Replacements in a minibinder against a PadR-family regulator

The surface this binder covers is largely helical, with aromatic and aliphatic side chains bordered by lysines and arginines. It belongs to a PadR N-terminal domain-containing transcription regulator from unclassified Thermoplasmatales. All structures and binding effects described here are computed, and nothing has been measured.

Target sequence: MRNMEPGERKLNRGIIFFIILIMAKDGPIYGSQVANKIYEKTDGTWKPSPGSIYPALKHLEHRGFIQKYDEDGKVMYSLTKKGSVFTSKITERHSERMHMFRMMGRLWTEMMSPDEMTKFIISSTKNVTSYLNENLEKIKASMETPKEYEVFLMSCEIELEKALKLVRNERKELVEI

Starting binder, 63 residues: MNKDVDDYSDEEFDAYINHTITALYLGGGYVRIFGPGDLTPRERFRATMKLALEIFNALMEAS

In silico complex, binder last:
């Protein structure tokens, strides 16, 4: 029989709360949708049970962050104004975490096996591409001017070109033998 | 005194969620994110970093 420590259970609940809020920002949600999203995004390593998901939905409703309603016999939840403000504050606060995440990535690559590091780098590259492909229209709509969107795109292009140049230079050295 | 999450004020809940996100990005703090299991420390680190990337992608999408 497996026992999860109280601190571990509390951290898992926190992840579930945050994912519910993020998903609800894009439109109404329901319980099994949340579990399936986590399962999908963790490549099948984690599918929270209904015993974890429904209490989390109830708790966020109690706090006034989401509100439930019935749609064709299915209990749905939508984000409230209070929930939207809360989620936006957290998103803004953590937007500056990229530096810390990169620093931790450097430390963790020293601890990774070569195979783990290879998979991490390829997966990270795919994730950036997927994020851009899925969200450019939202990002464009969030900008006040076409110039702001152009600056964003140029910044992305500059960073991707740096990464591409590094990879191409390494490949070039391999073929010149 | 061990305070249950259900009893948190809005300020305490804010701190709790921020701590959770920060610990996820640190990678090494989530030994049992997916429950007790037979994962080696390297396997847990990789799974934690993969989840952190997915959450970071969701944060960028939400902003």
């Amino acid at each position: 029989m497996r026992n999860m420590e109280p601190g571990e259970r509390k951290l898992n609940r926190g992840i579930i709360f945050f994912i519910i809020l993020i998903m609800a920002k894009d439109g109404p949600i329901y319980g099994s949708q949340v579990a399936n999203k986590i399962y999908e995004k963790t490549d099948g390593t984690w599918k929270p049970s209904p015993g974890s998901i429904y209490p989390a939905l109830k708790h966020l409703e109690h706090r006034g962050f989401i509100q439930k309603y019935d749609e064709d016999g299915k209990v749905m939840y939508s984000l409230t104004k209070k929930g939207s403000v809360f989620t936006s504050k957290i998103t803004e606060r953590h937007s500056e975490r990229m530096h810390m995440f990169r620093m931790m990535g450097r430390l963790w690559t020293e601890m990774m096996s070569p195979d783990e590091m290879t998979k991490f780098i390829i997966s990270s590259t795919k994730n950036v591409t997927s994020y851009l492909n899925e969200n450019l229209e939202k990002i464009k709509a969030s900008m006040e001017t076409p110039k702001e969107y152009e600056v964003f795109l140029m910044s992305c292009e500059i960073e991707l070109e740096k990464a591409l140049k590094l990879v191409r230079n390494e490949r070039k050295e391999l073929v010149e033998i | 005194m061990n305070k249950d999450v259900d009893d948190y004020s809005d300020e305490e809940f804010d701190a709790y969620i921020n701590h959770t996100i920060t610990a996820l990005y640190l990678g090494g703090g989530y030994v049992r994110i997916f429950g007790p299991g037979d994962l080696t420390p390297r396997e847990r680190f990789r799974a934690t970093m993969k989840l952190a990337l997915e959450i970071f992608n969701a944060l960028m999408e939400a902003s």

The binder has an N-terminal loop and two helices. Its first helix lays Phe13, Ile17 and Ile21 against a hydrophobic patch that includes the target's Phe17, Phe18 and Phe86, while its acidic residues pair with nearby positive charges. Each variant is compared with the reference, the best design so far, which is initially the starting binder. Replacements are always in the binder.

Arginine in place of Val5, with aspartate in place of Tyr16, is predicted to be harmless. Arg5 gives up valine's packing on the target's Lys10 and Phe17. Asp16 loses tyrosine's hydrogen bonds to the target backbone but forms a salt bridge with the target's Arg13, which the binder's Asp6 releases as the pose shifts. Gains may offset losses, and the reference stays.

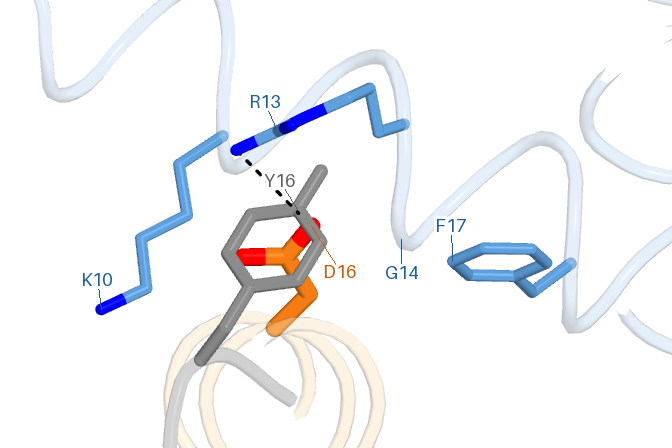
Aspartate in place of Tyr16 near the target's Lys10, Arg13, Gly14 and Phe17, with the old side chain gray, the new one orange and target residues blue. These views use one predicted model apiece and draw its polar contacts as dashes; the text follows the consensus of the predictions, so the two can differ.

Phenylalanine in place of Ile21 and arginine in place of Leu26 are predicted to diminish binding. Ile21 packs on the target's Phe18 and His94, and Leu26 grazes its Met104 and Trp108. The variant has no reliable pose, so crowding by the ring or a charge beside hydrophobic surface are only possible explanations.

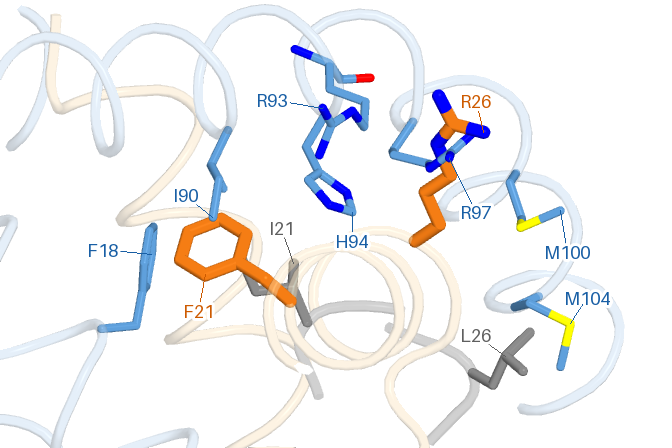
Phenylalanine in place of Ile21 and arginine in place of Leu26, overlaid on the reference near the target's Phe18, His94 and Met104.

With alanine in place of Glu61 and valine in place of Ala62, predicted binding is essentially unchanged. The salt bridge from Glu61 to the target's Lys138 disappears, and Val62, like alanine, only brushes the target's Lys25. That bridge seems dispensable, though new polar contacts from the first helix may compensate.

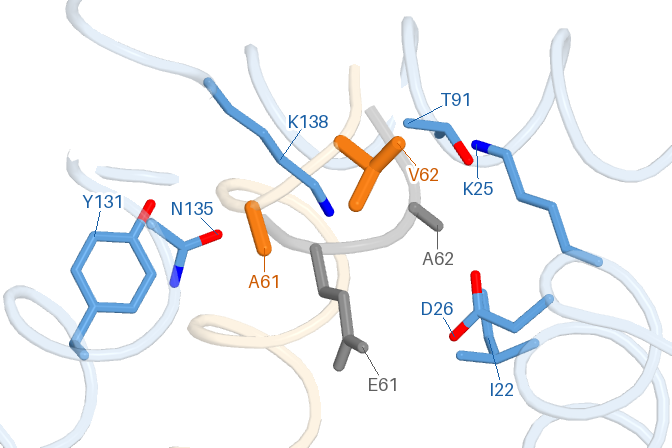
Alanine in place of Glu61 and valine in place of Ala62, near the target's Lys25, Thr91 and Lys138.

Tyrosine in place of Leu53, alongside glutamate in place of Ala62, is predicted to be harmless. The larger ring packs on the target's Phe101, which leucine hardly reaches, while Glu62 holds no lasting contact. The added packing brings no evident advantage, so neither replacement is kept.

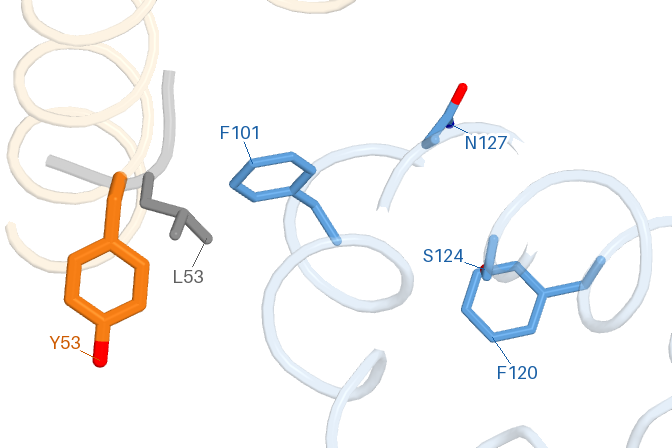
Tyrosine in place of Leu53, near the target's Phe101, Phe120 and Asn127.

A variant with lysine in place of Val5 and glycine in place of Asn57 is predicted to be harmful. Val5 rests on the target's Lys10 and Phe17, Asn57 skims its Tyr131, and the variant cannot be placed with confidence. Since arginine is tolerated at position 5, positive charge alone is a weak explanation. Glycine may instead loosen the second helix.

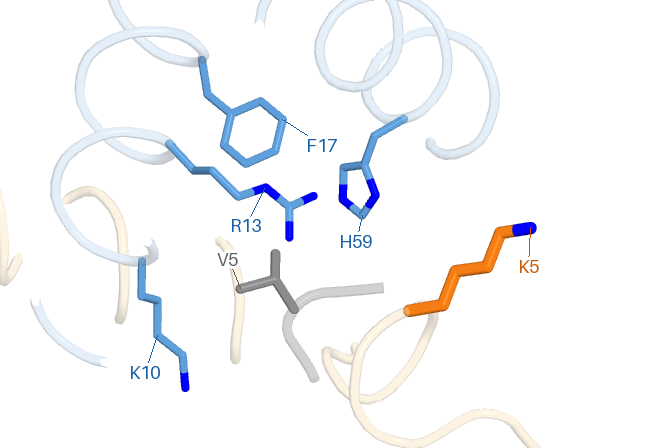
Lysine in place of Val5, overlaid on the reference near the target's Lys10, Arg13 and Phe17.

Glutamine in place of Asn18 and glutamate in place of Met60 leave predicted binding about level. The longer amide still packs on the target's Arg93 but loses asparagine's hydrogen bonds to Arg93 and His94, suggesting that these contribute little. Position 60 stays out of steady contact.

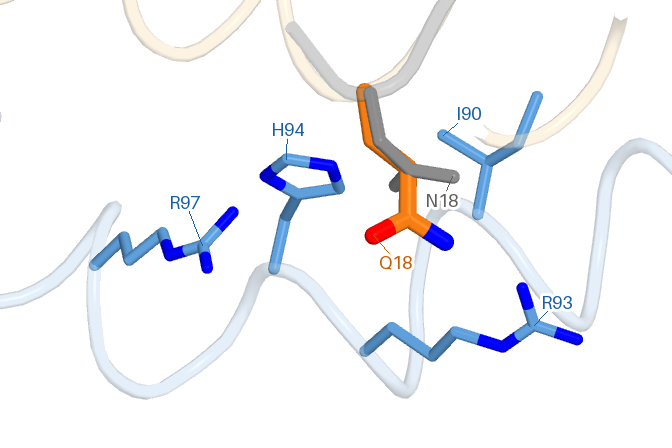
Glutamine in place of Asn18, near the target's Arg93, His94 and Arg97.

Putting leucine in place of Gly35 and glutamine in place of Arg46 is predicted to be harmless. Both previously have little contact. Now Leu35 packs on the target's Trp46 and Gln46 on its Trp108. The binder's Phe34, however, leaves that same Trp46 for the target's N-terminal region, so this looks like an exchange of contacts.

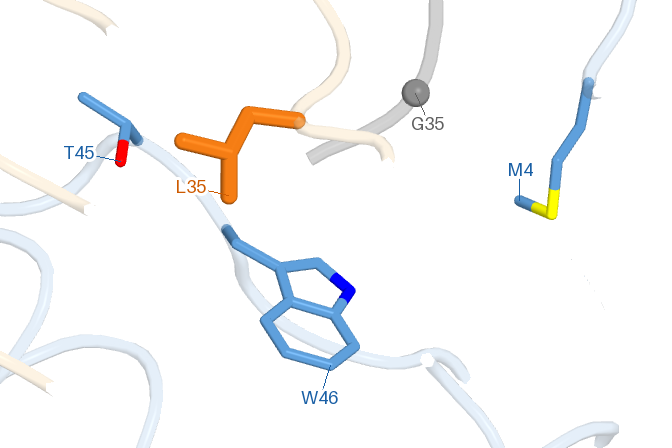
Leucine in place of Gly35, near the target's Met4, Thr45 and Trp46.

Glutamate in place of Asp14, with asparagine in place of His19, is predicted to boost binding. Asp14 packs on the target's Phe86 and pairs with its Arg93. Glu14, a methylene longer, keeps Phe86 and turns to the target's Lys89, both packing on it and forming a salt bridge. Asn19 loses histidine's faint touch on the target's Leu11. Glutamate's reach and stronger helix preference could explain the gain, but neither replacement is tested alone. Both enter the new reference.

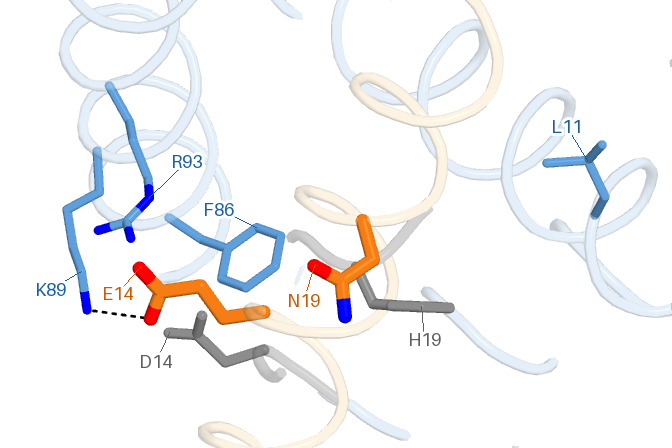
Glutamate in place of Asp14 and asparagine in place of His19, near the target's Leu11, Phe86, Lys89 and Arg93.

Lysine in place of Ile17 and alanine in place of Leu59 are predicted to diminish binding sharply. Ile17 sits among the target's Phe17, Phe18, Phe86 and Ile90, and Leu59 packs on its Phe18, Thr91 and His94. No dependable pose remains. Burying a charge is costly, as is removing hydrophobic bulk, and either or both could be responsible.

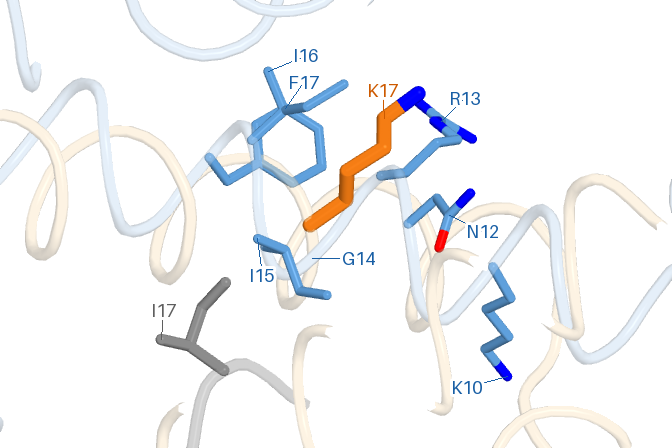
Lysine in place of Ile17, overlaid on the reference near the target's Gly14, Ile15 and Phe17.

Tryptophan in place of Tyr16, together with tryptophan in place of Val31, is predicted to be harmful. Trp16 still packs on the target's Lys10, Gly14 and Phe17, and adds Arg13, but loses tyrosine's hydrogen bonds to the target backbone. Trp31 lacks even valine's light touch on the target's Leu11. Aspartate also loses those bonds without a net penalty, so bulk may matter more, particularly as the binder's Ile17 slips off the target's Phe17.

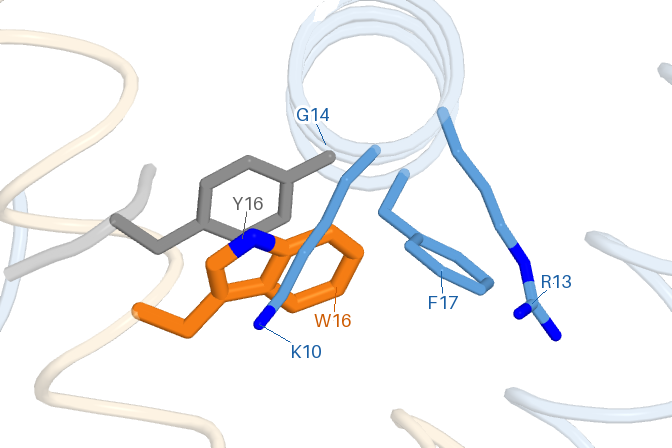
Tryptophan in place of Tyr16, near the target's Lys10, Arg13, Gly14 and Phe17.

Predicted binding holds steady with tyrosine in place of Val5 and serine in place of Thr20. Tyr5 trades packing on the target's Lys10 for its Arg13, Phe17 and His59, and its backbone bonds to the target's Arg63. The binder's Asp6 meanwhile loses its polar links to Arg13 and His59, perhaps cancelling the gain. Ser20 keeps threonine's packing on the target's Leu11, Gly14 and Ile15.

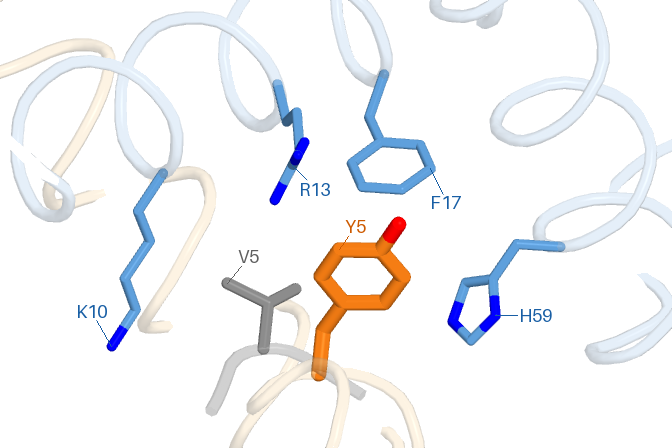
Tyrosine in place of Val5, near the target's Lys10, Arg13, Phe17 and His59.

Glutamine in place of Tyr30 and valine in place of Ile55 are predicted to be harmless. Neither residue at position 30 engages the target steadily, and the shorter Val55 still reaches the target's Phe18. With that packing preserved, the reference stands.

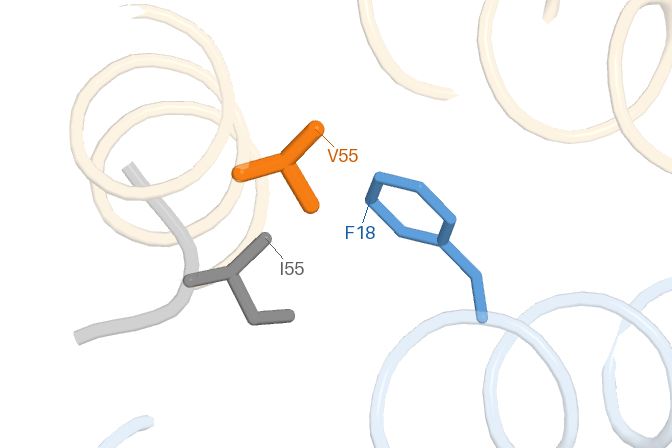
Valine in place of Ile55, beside the target's Phe18.

Methionine in place of Ala47, with alanine in place of Leu51, is predicted to boost binding greatly. Ala47 packs on the target's Thr45, and Leu51 on its Ile15, Thr42 and Trp46, yet neither new side chain makes steady contact. Instead the pose shifts. The backbones of the binder's Met1 and Lys3 bond to the target's Lys10, and the binder's Asn18 bonds to the target's Arg97. The binder's Arg44 also escapes the like charge of the target's Arg2. The replacements may favor a different seating of the second helix, though their own contacts do not explain the gain. This variant becomes the reference.

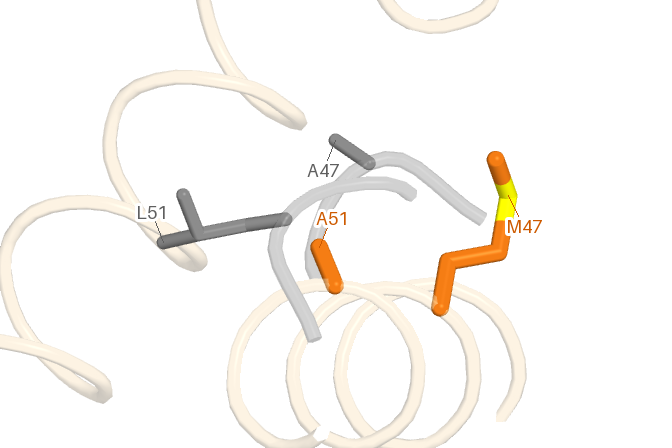
Methionine in place of Ala47 and alanine in place of Leu51, with the binders overlaid and no target residue near enough to draw.

Glycine in place of Lys3 and leucine in place of Ile21 have no clear effect on predicted binding. Position 3 bonds to the target's Lys10 through its backbone, which glycine can also do, although the neighboring bond from Met1 is lost. Leu21, the same size as isoleucine, retains packing on the target's Phe18, Ile90 and Arg97.

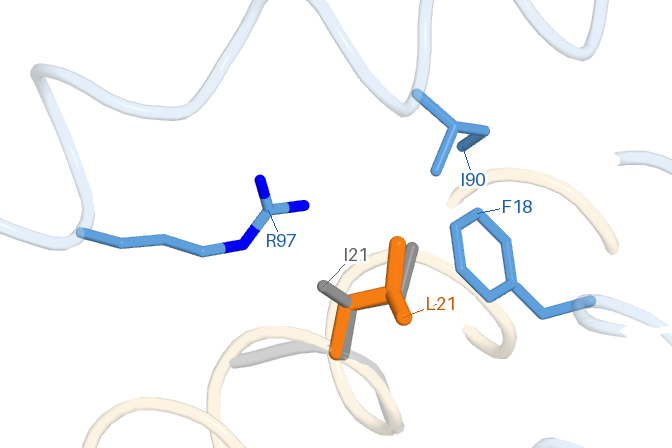
Leucine in place of Ile21, near the target's Phe18, Ile90 and Arg97.

The pairing of proline in place of Val5 and glutamate in place of Asp10 is predicted to be harmless. Pro5 keeps valine's packing on the target's Lys10 and its backbone bond to Arg63, while letting go of Arg13 and Phe17. Glu10 preserves the salt bridges to the target's Arg63 and Lys82, so either acid seems to serve. Neither replacement is kept.

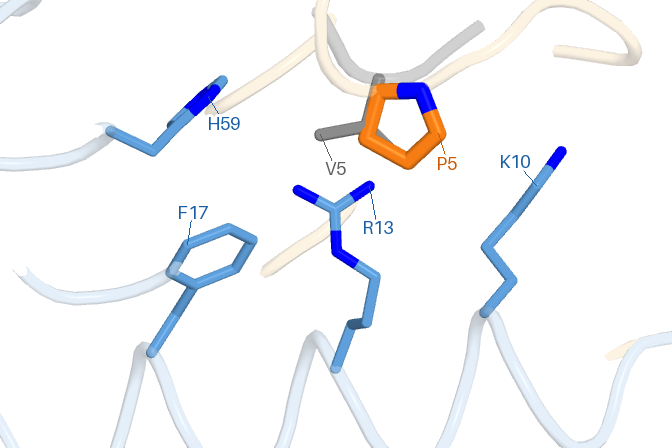
Proline in place of Val5, near the target's Lys10, Arg13, Phe17 and His59.

Proline in place of Val5, now with threonine in place of Ser9, leaves predicted binding much the same. Pro5 behaves as before. Thr9 loses serine's backbone hydrogen bond to the target's Arg63 and makes only glancing contact, suggesting that this bond is expendable.

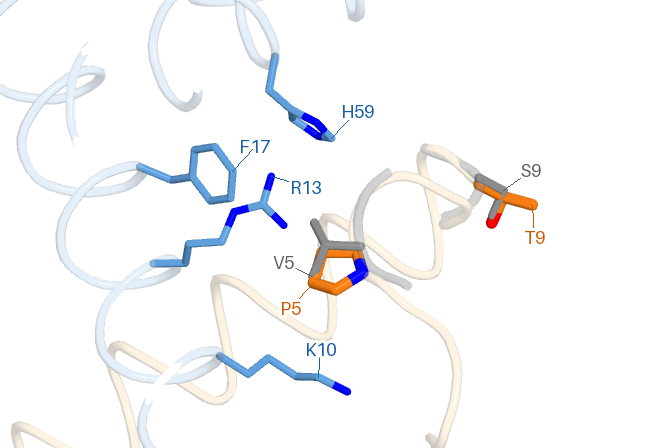
Proline in place of Val5 and threonine in place of Ser9, with the target's Lys10, Arg13, Phe17 and His59.

The best design overall carries Glu14, Asn19, Met47 and Ala51. It has a confidently modelled interface and is predicted to bind far better than the starting binder.

Final sequence: MNKDVDDYSDEEFEAYINNTITALYLGGGYVRIFGPGDLTPRERFRMTMKAALEIFNALMEAS

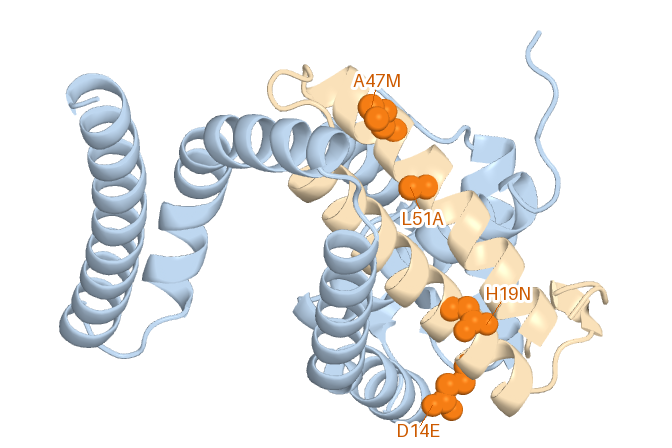
The final complex, with the target pale blue, the binder pale orange and side chains differing from the start as orange spheres.

The predictions favor a hydrophobic face on the first helix. Binder Phe13, Ile17 and an aliphatic residue at 21 cover the target's Phe17, Phe18, Phe86 and Ile90, while Tyr16 and a small residue at 20 lie over its Gly14. Around this core, acids at binder positions 6, 10 and 14 meet the target's Arg13, Arg63, Lys82 and Lys89, with glutamate at 14 favored in company with Asn19.

The favored pose comes with Met47 and Ala51 together. It sets binder Tyr25, Leu26, Tyr30, Ile33 and Phe34 on the hydrophobic surface spanning the target's Phe101, Trp108 and Phe120. Binder Phe45 meets the target's Trp46, and binder Met49, Leu53 and Phe56 gather around its Leu11. These contacts remain largely untested in that pose.

The predictions argue against lysine at 17 with alanine at 59, phenylalanine at 21 with arginine at 26, tryptophans at 16 and 31, and lysine at 5 with glycine at 57, though blame within each pair is unresolved. Broadly, they favor an uncharged, closely fitted core with an acidic rim, and allow considerable freedom in the N-terminal loop and at the C-terminal tip.